Mutational analysis of a nanobody designed against RatA

The site on the ribosome association toxin RatA posed a mixed chemical problem: a binder had to cover nonpolar side chains on strands and loops while accommodating the backbone groups and acidic residues beside them. All structures and effects on binding were computed with a model rather than measured.

Target sequence: MPQISRSALVPFSAQQMFELVNDVESYPAFLPGCSGTKIIERSDAHMMASVDVSKAGIRKTFVTRNQLVDFNAIEMQLVDGPFQKLVGGWKFIELDATACKIELNLDFEFTNGLVDAAFGKVFRDLTGNMVSAFTKRAKEIYEF

Starting nanobody sequence: EVQLVESGGGLVQAGGSLRLSCVASGITLGPSWNAWYRQPPGNERDWVATIYDDDTDYADSVKGRFTVSRDNAKNTLYLQMNSLEPEDTATYYCWDKHNRIWGQGTLVTVSS

The two are predicted to dock like this:
Amino acid sequence: MPQISRSALVPFSAQQMFELVNDVESYPAFLPGCSGTKIIERSDAHMMASVDVSKAGIRKTFVTRNQLVDFNAIEMQLVDGPFQKLVGGWKFIELDATACKIELNLDFEFTNGLVDAAFGKVFRDLTGNMVSAFTKRAKEIYEF
Amino acid sequence: EVQLVESGGGLVQAGGSLRLSCVASGITLGPSWNAWYRQPPGNERDWVATIYDDDTDYADSVKGRFTVSRDNAKNTLYLQMNSLEPEDTATYYCWDKHNRIWGQGTLVTVSS
């Protein structure tokens, strides 16, 4: 069962939204709590990237490997970070040529300790607001 | 002539309710993408709610208080607004994405 499950109806194509979410290098410009990103490895079918989370005195980095499925999905798996488990990803469900439903589902568990509780709050805030943040960003960069 | 015409706006006290209507003529609204937007005085137009087929979506500021619906037989989009707050004061517009047409708006004023 996912710990984060969010969705939105957006007036942009599945391809537009897929490409926005896959542009990981842009995240620090508009995602609150994301302070940096780095592409470690990229191909047509995969991306491995690090994400820096910095908020309220918390500073952590995690690395995911993302499987890219032709404008319909980004499937994420943990490579490194303060998690016992991080899996899930994005779906981009075409409604028509100019509209889609986007979904984020993440299932995660943190490593133990009191520091993990503080990171957990920051991570939940970041991921709980991602769908909303991407929807707002899409309206800023795409014309309709 | 193609039009979207909003109605149901007015002055209401905080905590009150209003139901807005948007009647379409010259086009068919459903089951496609329709939405409500609002423009607070002196501010940009903000998204409020969307309906596509049976799916609905809401801005965080109105979730749990507002409900969008559509009656295809009457070619009418509705916005039920409950637990109104002064920050909900705005001109409310309906929008049809397929035809790229806006209504003229209906003013909602929420007094404390």
């Amino acid at each position: 069962m996912p710990q984060i499950s969010r969705s939105a109806l957006v007036p942009f194509s599945a391809q537009q939204m897929f490409e926005l979410v896959n542009d990981v290098e842009s995240y620090p410009a508009f995602l609150p709590g994301c302070s940096g990103t780095k592409i470690i490895e990229r191909s047509d079918a995969h991306m491995m990237a690090s994400v820096d989370v910095s908020k309220a005195g918390i500073r952590k980095t995690f690395v995911t490997r993302n499987q890219l499925v032709d404008f319909n999905a980004i499937e994420m798996q943990l490579v490194d970070g303060p998690f016992q488990k991080l899996v899930g990803g994005w779906k981009f469900i075409e409604l028509d040529a100019t509209a889609c439903k986007i979904e984020l589902n993440l299932d995660f568990e943190f490593t133990n300790g009191l520091v993990d509780a503080a990171f957990g709050k920051v991570f939940r805030d970041l991921t709980g607001n991602m769908v909303s943040a991407f929807t707002k960003r899409a309206k800023e960069i795409y014309e309709f | 002539e193609v039009q979207l015409v909003e109605s149901g706006g007015g002055l209401v006290q905080a905590g009150g309710s209003l139901r807005l209507s948007c009647v379409a003529s010259g086009i068919t609204l459903g089951p496609s993408w329709n939405a409500w937007y609002r423009q607070p005085p002196g501010n940009e137009r903000d998204w409020v709610a969307t309906i596509y087929d049976d799916d609905t979506d809401y801005a965080d500021s109105v979730k749990g208080r507002f409900t969008v619906s559509r009656d295809n037989a009457k070619n009418t989009l509705y916005l039920q607004m409950n637990s109104l707050e002064p920050e909900d004061t705005a001109t409310y517009y309906c929008w049809d994405k397929h035809n790229r047409i806006w209504g003229q708006g209906t003013l909602v004023t929420v007094s404390s």

Residues were numbered sequentially along each chain, not by an antibody scheme, and all mutations were in the binder.

W33L replaced a CDR1 tryptophan that lay against target Leu9, Val10, Pro11, Leu95 and Ala99. Predicted binding was enhanced, and this mutant became the working design. The leucine touched only target Pro11 and Ala99, but binder Trp95 gained contact with target Pro11, and binder Trp102 with target Phe144. Binder Lys97 traded hydrogen bonding to target Thr98 for a bond to the Pro11 backbone. The smaller side chain may have let its neighbors settle closer.

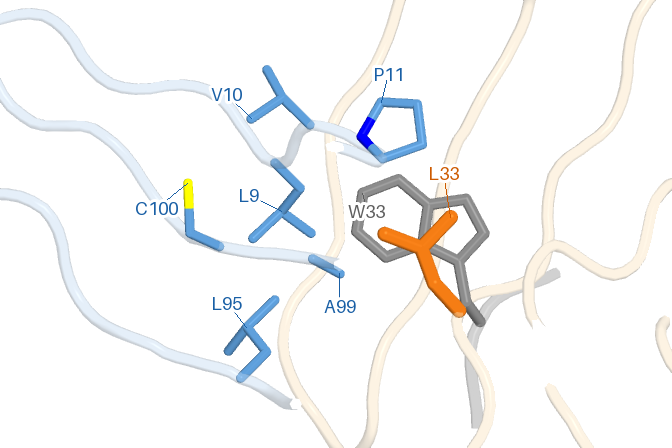
W33L beside target Leu9, Val10, Pro11, Leu95 and Ala99, with the old side chain gray, the new one orange and target residues blue. The close-ups each come from a single predicted structure, whose polar contacts are dashed; the text counts only contacts that most of the models share.

Y52F removed the hydroxyl of a CDR2 tyrosine that rested on target Leu95 and hydrogen-bonded to its backbone. Modelled binding trailed that of the working design, so tyrosine was kept. The phenylalanine contacted target Leu95 and Asp96 without the hydrogen bond, a loss that may have mattered in this particular background.

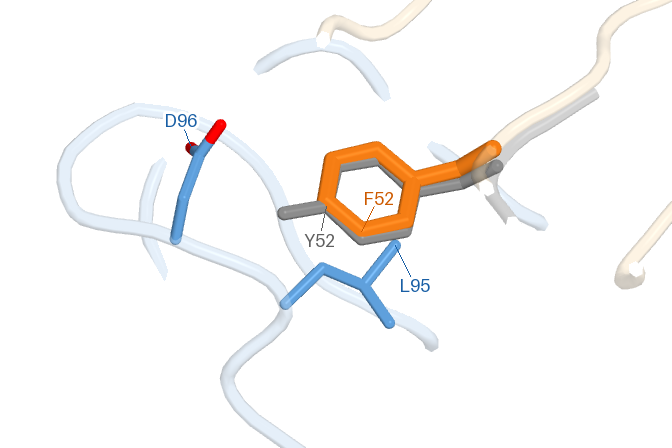
Y52F with target Leu95 and Asp96.

L33N/W95Y/K97V/R100K altered CDR1 and CDR3 together. Binder Leu33, Trp95 and Lys97 had all touched target Pro11, along with Ala99, Phe144 and Thr98, respectively, while binder Arg100 formed a salt bridge with target Glu143. The mutant was predicted to grip far less firmly and was discarded. It could not be placed reliably on the target. Loss of nonpolar surface around target Pro11 was a plausible cause, but no single mutation could be blamed.

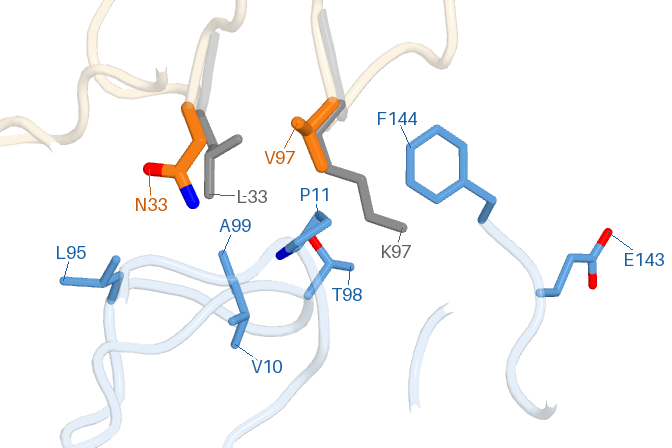
K97V and L33N, superimposed on the earlier design's pose, near target Pro11, Thr98 and Ala99.

T50F put an aromatic ring in place of a CDR2 threonine that touched target Leu9. The computed verdict was strongly unfavorable, and threonine stayed. The ring reached target Leu9 and Pro11, and binder Leu33 also met that leucine. These added contacts did not explain the decline, although the ring may have crowded the interface.

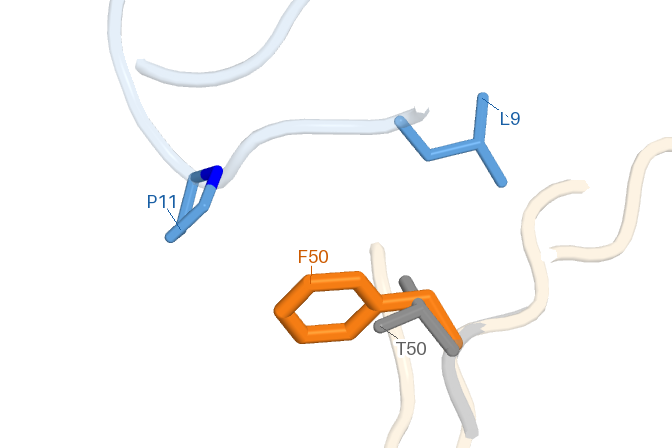
T50F with target Leu9 and Pro11.

K97N exchanged the CDR3 lysine that contacted target Pro11 and Thr98 and bonded to the Pro11 backbone. In the model, it left the nanobody better at binding, and it was carried forward. The asparagine stayed against target Pro11 and hydrogen-bonded to both the backbone and side chain of Thr98, suggesting that a short, neutral amide suited this loop. Binder Ser32 gained a hydrogen bond to target Asp96, and binder Asp55 a salt bridge to target Lys101. Meanwhile, binder Tyr52 lost its backbone bond and binder Trp95 its contact with target Pro11.

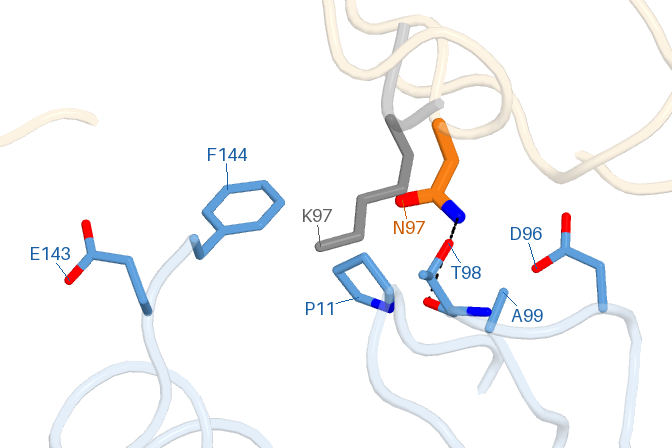
K97N among target Pro11, Asp96, Thr98 and Ala99.

L33D/T50I/Y52R/N97E changed three binder residues that shared target Leu9 and between them reached Val10, Leu95 and Ala99, plus the asparagine bonded to target Thr98. Predicted binding was greatly diminished, and the mutant was dropped. No dependable pose emerged. Bringing three charges to a largely nonpolar surface was probably costly, though this mutant could not separate their effects.

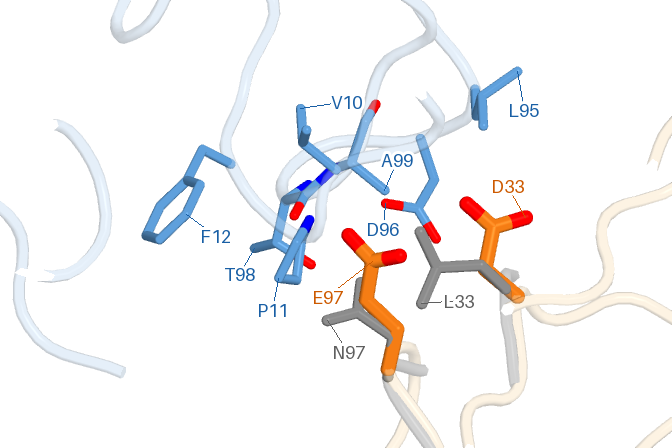
N97E and L33D, superimposed on the earlier design's pose, near target Val10, Pro11, Thr98 and Ala99.

Y52R alone replaced the tyrosine lying against target Leu9 and Leu95. Modelled binding fell far behind that of the working design, which was retained. The arginine kept only the contact with target Leu95, and binder Leu33 parted from target Val10. A flexible, charged side chain presumably covered the leucines less well than a ring.

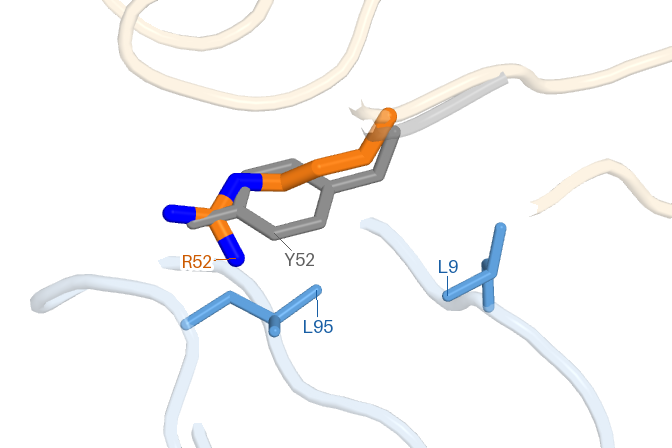
Y52R with target Leu9 and Leu95.

T50I swapped the threonine on target Leu9 for a larger, similarly branched, nonpolar residue. It yielded a binder expected to hold the target less firmly and was not adopted. The isoleucine still touched target Leu9, and binder Asp46 and Trp47 gained contacts with target Lys139. However, binder Ser32 and Leu33 lost target Asp96 and Val10, respectively, so even modest extra bulk may have shifted the nanobody.

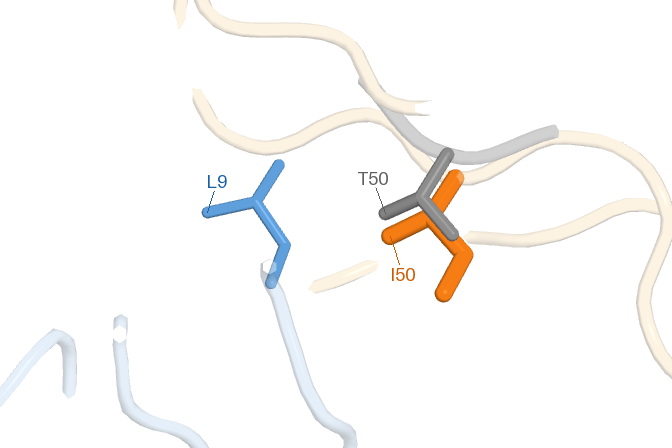
T50I with target Leu9.

S32G/L33F/D55L/R100K spanned all three CDRs. Binder Ser32 had bonded to target Asp96, and binder Leu33 had touched target Leu9, Val10 and Ala99. Binder Asp55 had met target Leu9 and Lys101, whereas binder Arg100 only grazed the surface. The computed verdict was neutral, and the working design stood. The Asp96 hydrogen bond and Lys101 salt bridge disappeared, but the phenylalanine added target Pro11 and binder Tyr52 regained its backbone bond. Gains and losses may have cancelled.

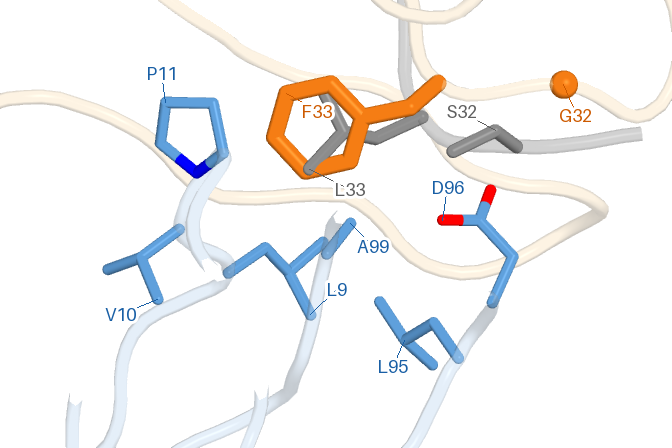
L33F and S32G near target Leu9, Val10, Pro11, Asp96 and Ala99.

T50D introduced a carboxylate where threonine touched target Leu9. In the model, the nanobody appeared far worse at binding, so threonine was again kept. The aspartate preserved that contact and binder Tyr52 recovered its backbone bond, but binder Ser32, Leu33 and Asp57 lost contacts with target Asp96, Val10 and Leu9, respectively. Stripping water from a charge beside a leucine likely carried a penalty.

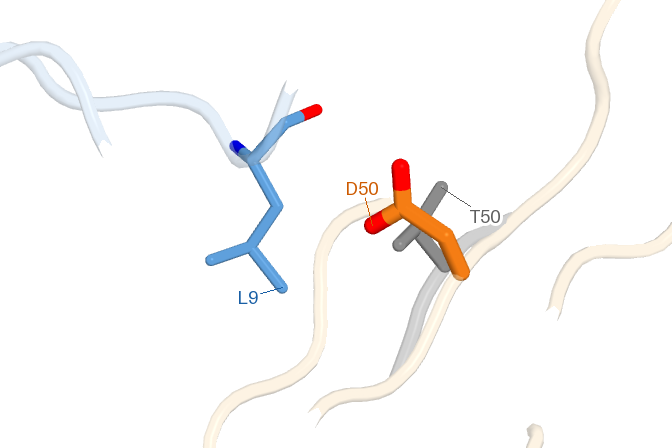
T50D with target Leu9.

N97E replaced the asparagine that touched target Pro11 and bonded to Thr98. Predicted binding was sharply diminished, and asparagine remained. The glutamate kept target Pro11 and the bond to the Thr98 side chain but lost the backbone bond, and binder Ser32 and Leu33 also lost contacts. Unlike an amide, a carboxylate cannot donate a hydrogen bond, and this one may also have been repelled by nearby target Asp96.

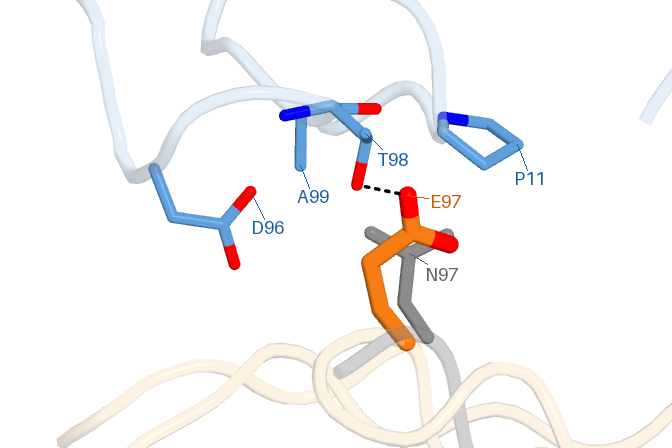
N97E among target Pro11, Asp96, Thr98 and Ala99.

T28S/S32G/D55L/H98K replaced the serine bonded to target Asp96 and the aspartate that met target Leu9 and Lys101. Binder Thr28 had no lasting contact, and binder His98 only brushed target Asp96. Modelled binding surpassed that of the working design, and all four mutations were carried forward. Binder Leu55 lay on target Leu9 without the salt bridge, while the other new residues made little or no contact. Binder Tyr52 now bonded to the target Leu95 backbone and both touched and bonded to Asp96. Pairing leucine with leucine may have helped, but S32G and D55L had also appeared in a neutral mutant, and no mutation could be credited alone.

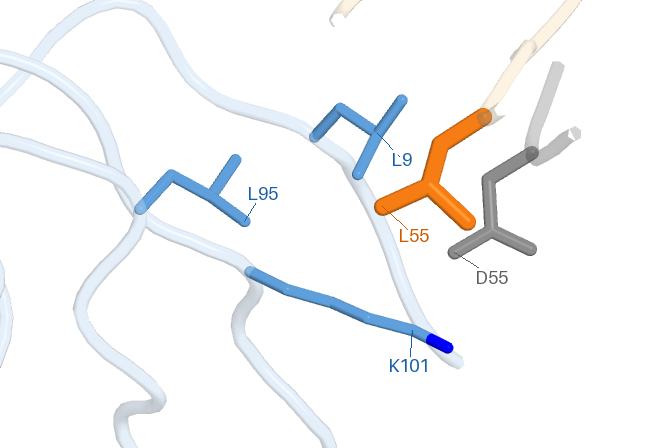
D55L with target Leu9, Leu95 and Lys101.

L33S/L55F/T56H/D57G changed the leucine on target Val10, Pro11 and Ala99 and three CDR2 residues around target Leu9, whose backbone was bonded to binder Asp57. The mutant was predicted to grip far less firmly and was set aside. It adopted a different pose, with binder Ser33 at target Ile40 and Glu41, and binder Phe55 against target Ile40, Val63 and Val79. Removing several anchors at once probably disfavored the original site.

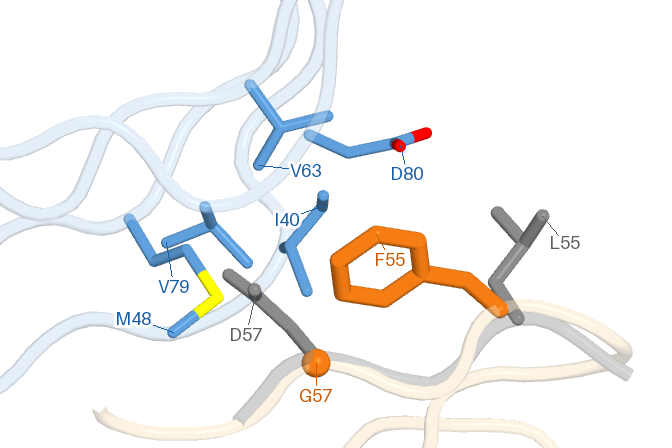
L55F and D57G near target Ile40, Val63 and Val79, with the earlier binder superimposed on the mutant's pose.

Y52F recurred, now at a tyrosine that touched and hydrogen-bonded to both target Leu95 and Asp96. Computed binding resembled that of the working design, which kept its tyrosine. The phenylalanine retained the packing without the bonds, suggesting that the ring mattered more than the hydroxyl here. The contacts did not explain why the same mutation had been costly earlier.

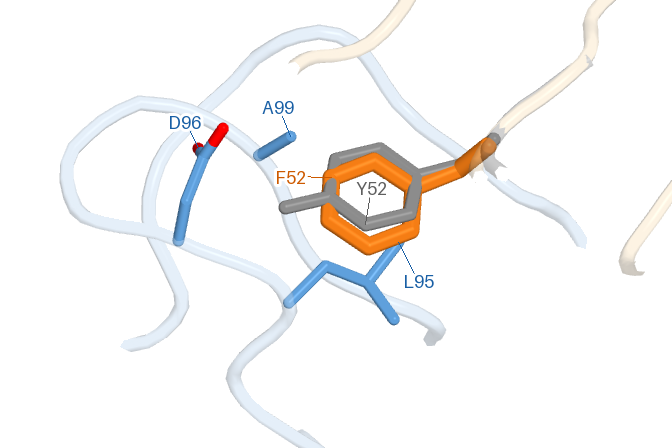
Y52F with target Leu95, Asp96 and Ala99.

P31G replaced a CDR1 proline that had no persistent target contact. In the model, it left binding essentially no better or worse, and it was not retained. The glycine only skimmed target Asp96, consistent with a peripheral position.

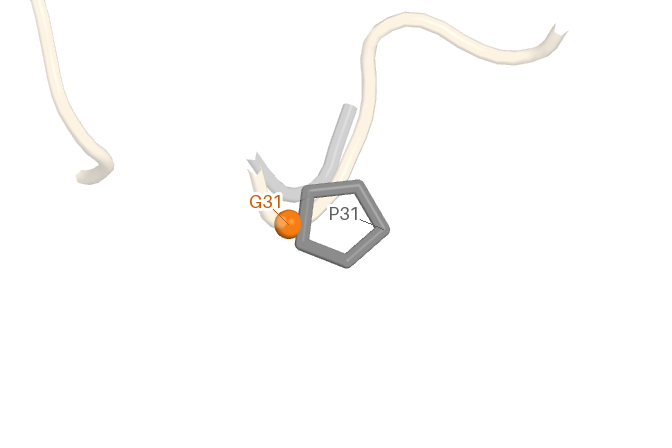
P31G, with no target residue near enough to be drawn.

The best design was therefore T28S/S32G/W33L/D55L/K97N/H98K. It was predicted to bind far better than the starting nanobody, and its interface was modelled with confidence.

Final sequence: EVQLVESGGGLVQAGGSLRLSCVASGISLGPGLNAWYRQPPGNERDWVATIYDDLTDYADSVKGRFTVSRDNAKNTLYLQMNSLEPEDTATYYCWDNKNRIWGQGTLVTVSS

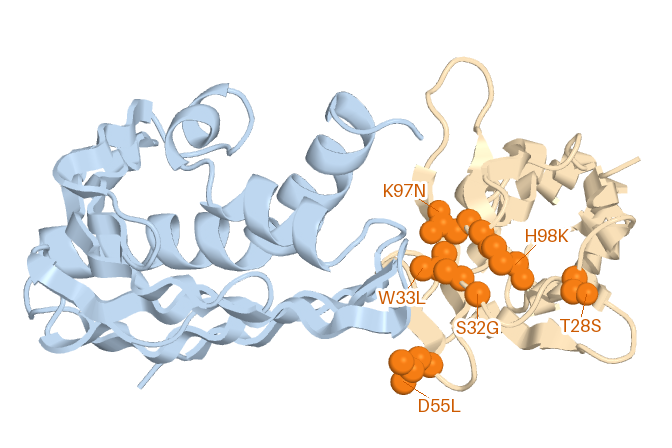
The final complex, with the target pale blue, the binder pale orange and side chains that differ from the start shown as orange spheres.

Overall, the predictions favored compact nonpolar packing edged by hydrogen bonds. On the binder, they preferred leucine to tryptophan at position 33, against target Val10, Pro11 and Ala99. They also favored a small, neutral threonine at 50 on target Leu9, an aromatic ring at 52 on target Leu95, and a short amide at 97 bonded to target Thr98. Other contacts were not tested singly: binder Leu55 and Asp57 held target Leu9, binder Tyr37, Trp95 and Trp102 met target Phe144, and binder Arg100 paired with target Glu143. The predictions argued against extra bulk or negative charge at binder position 50, arginine at 52, glutamate at 97, and replacing several central contacts with polar residues at once.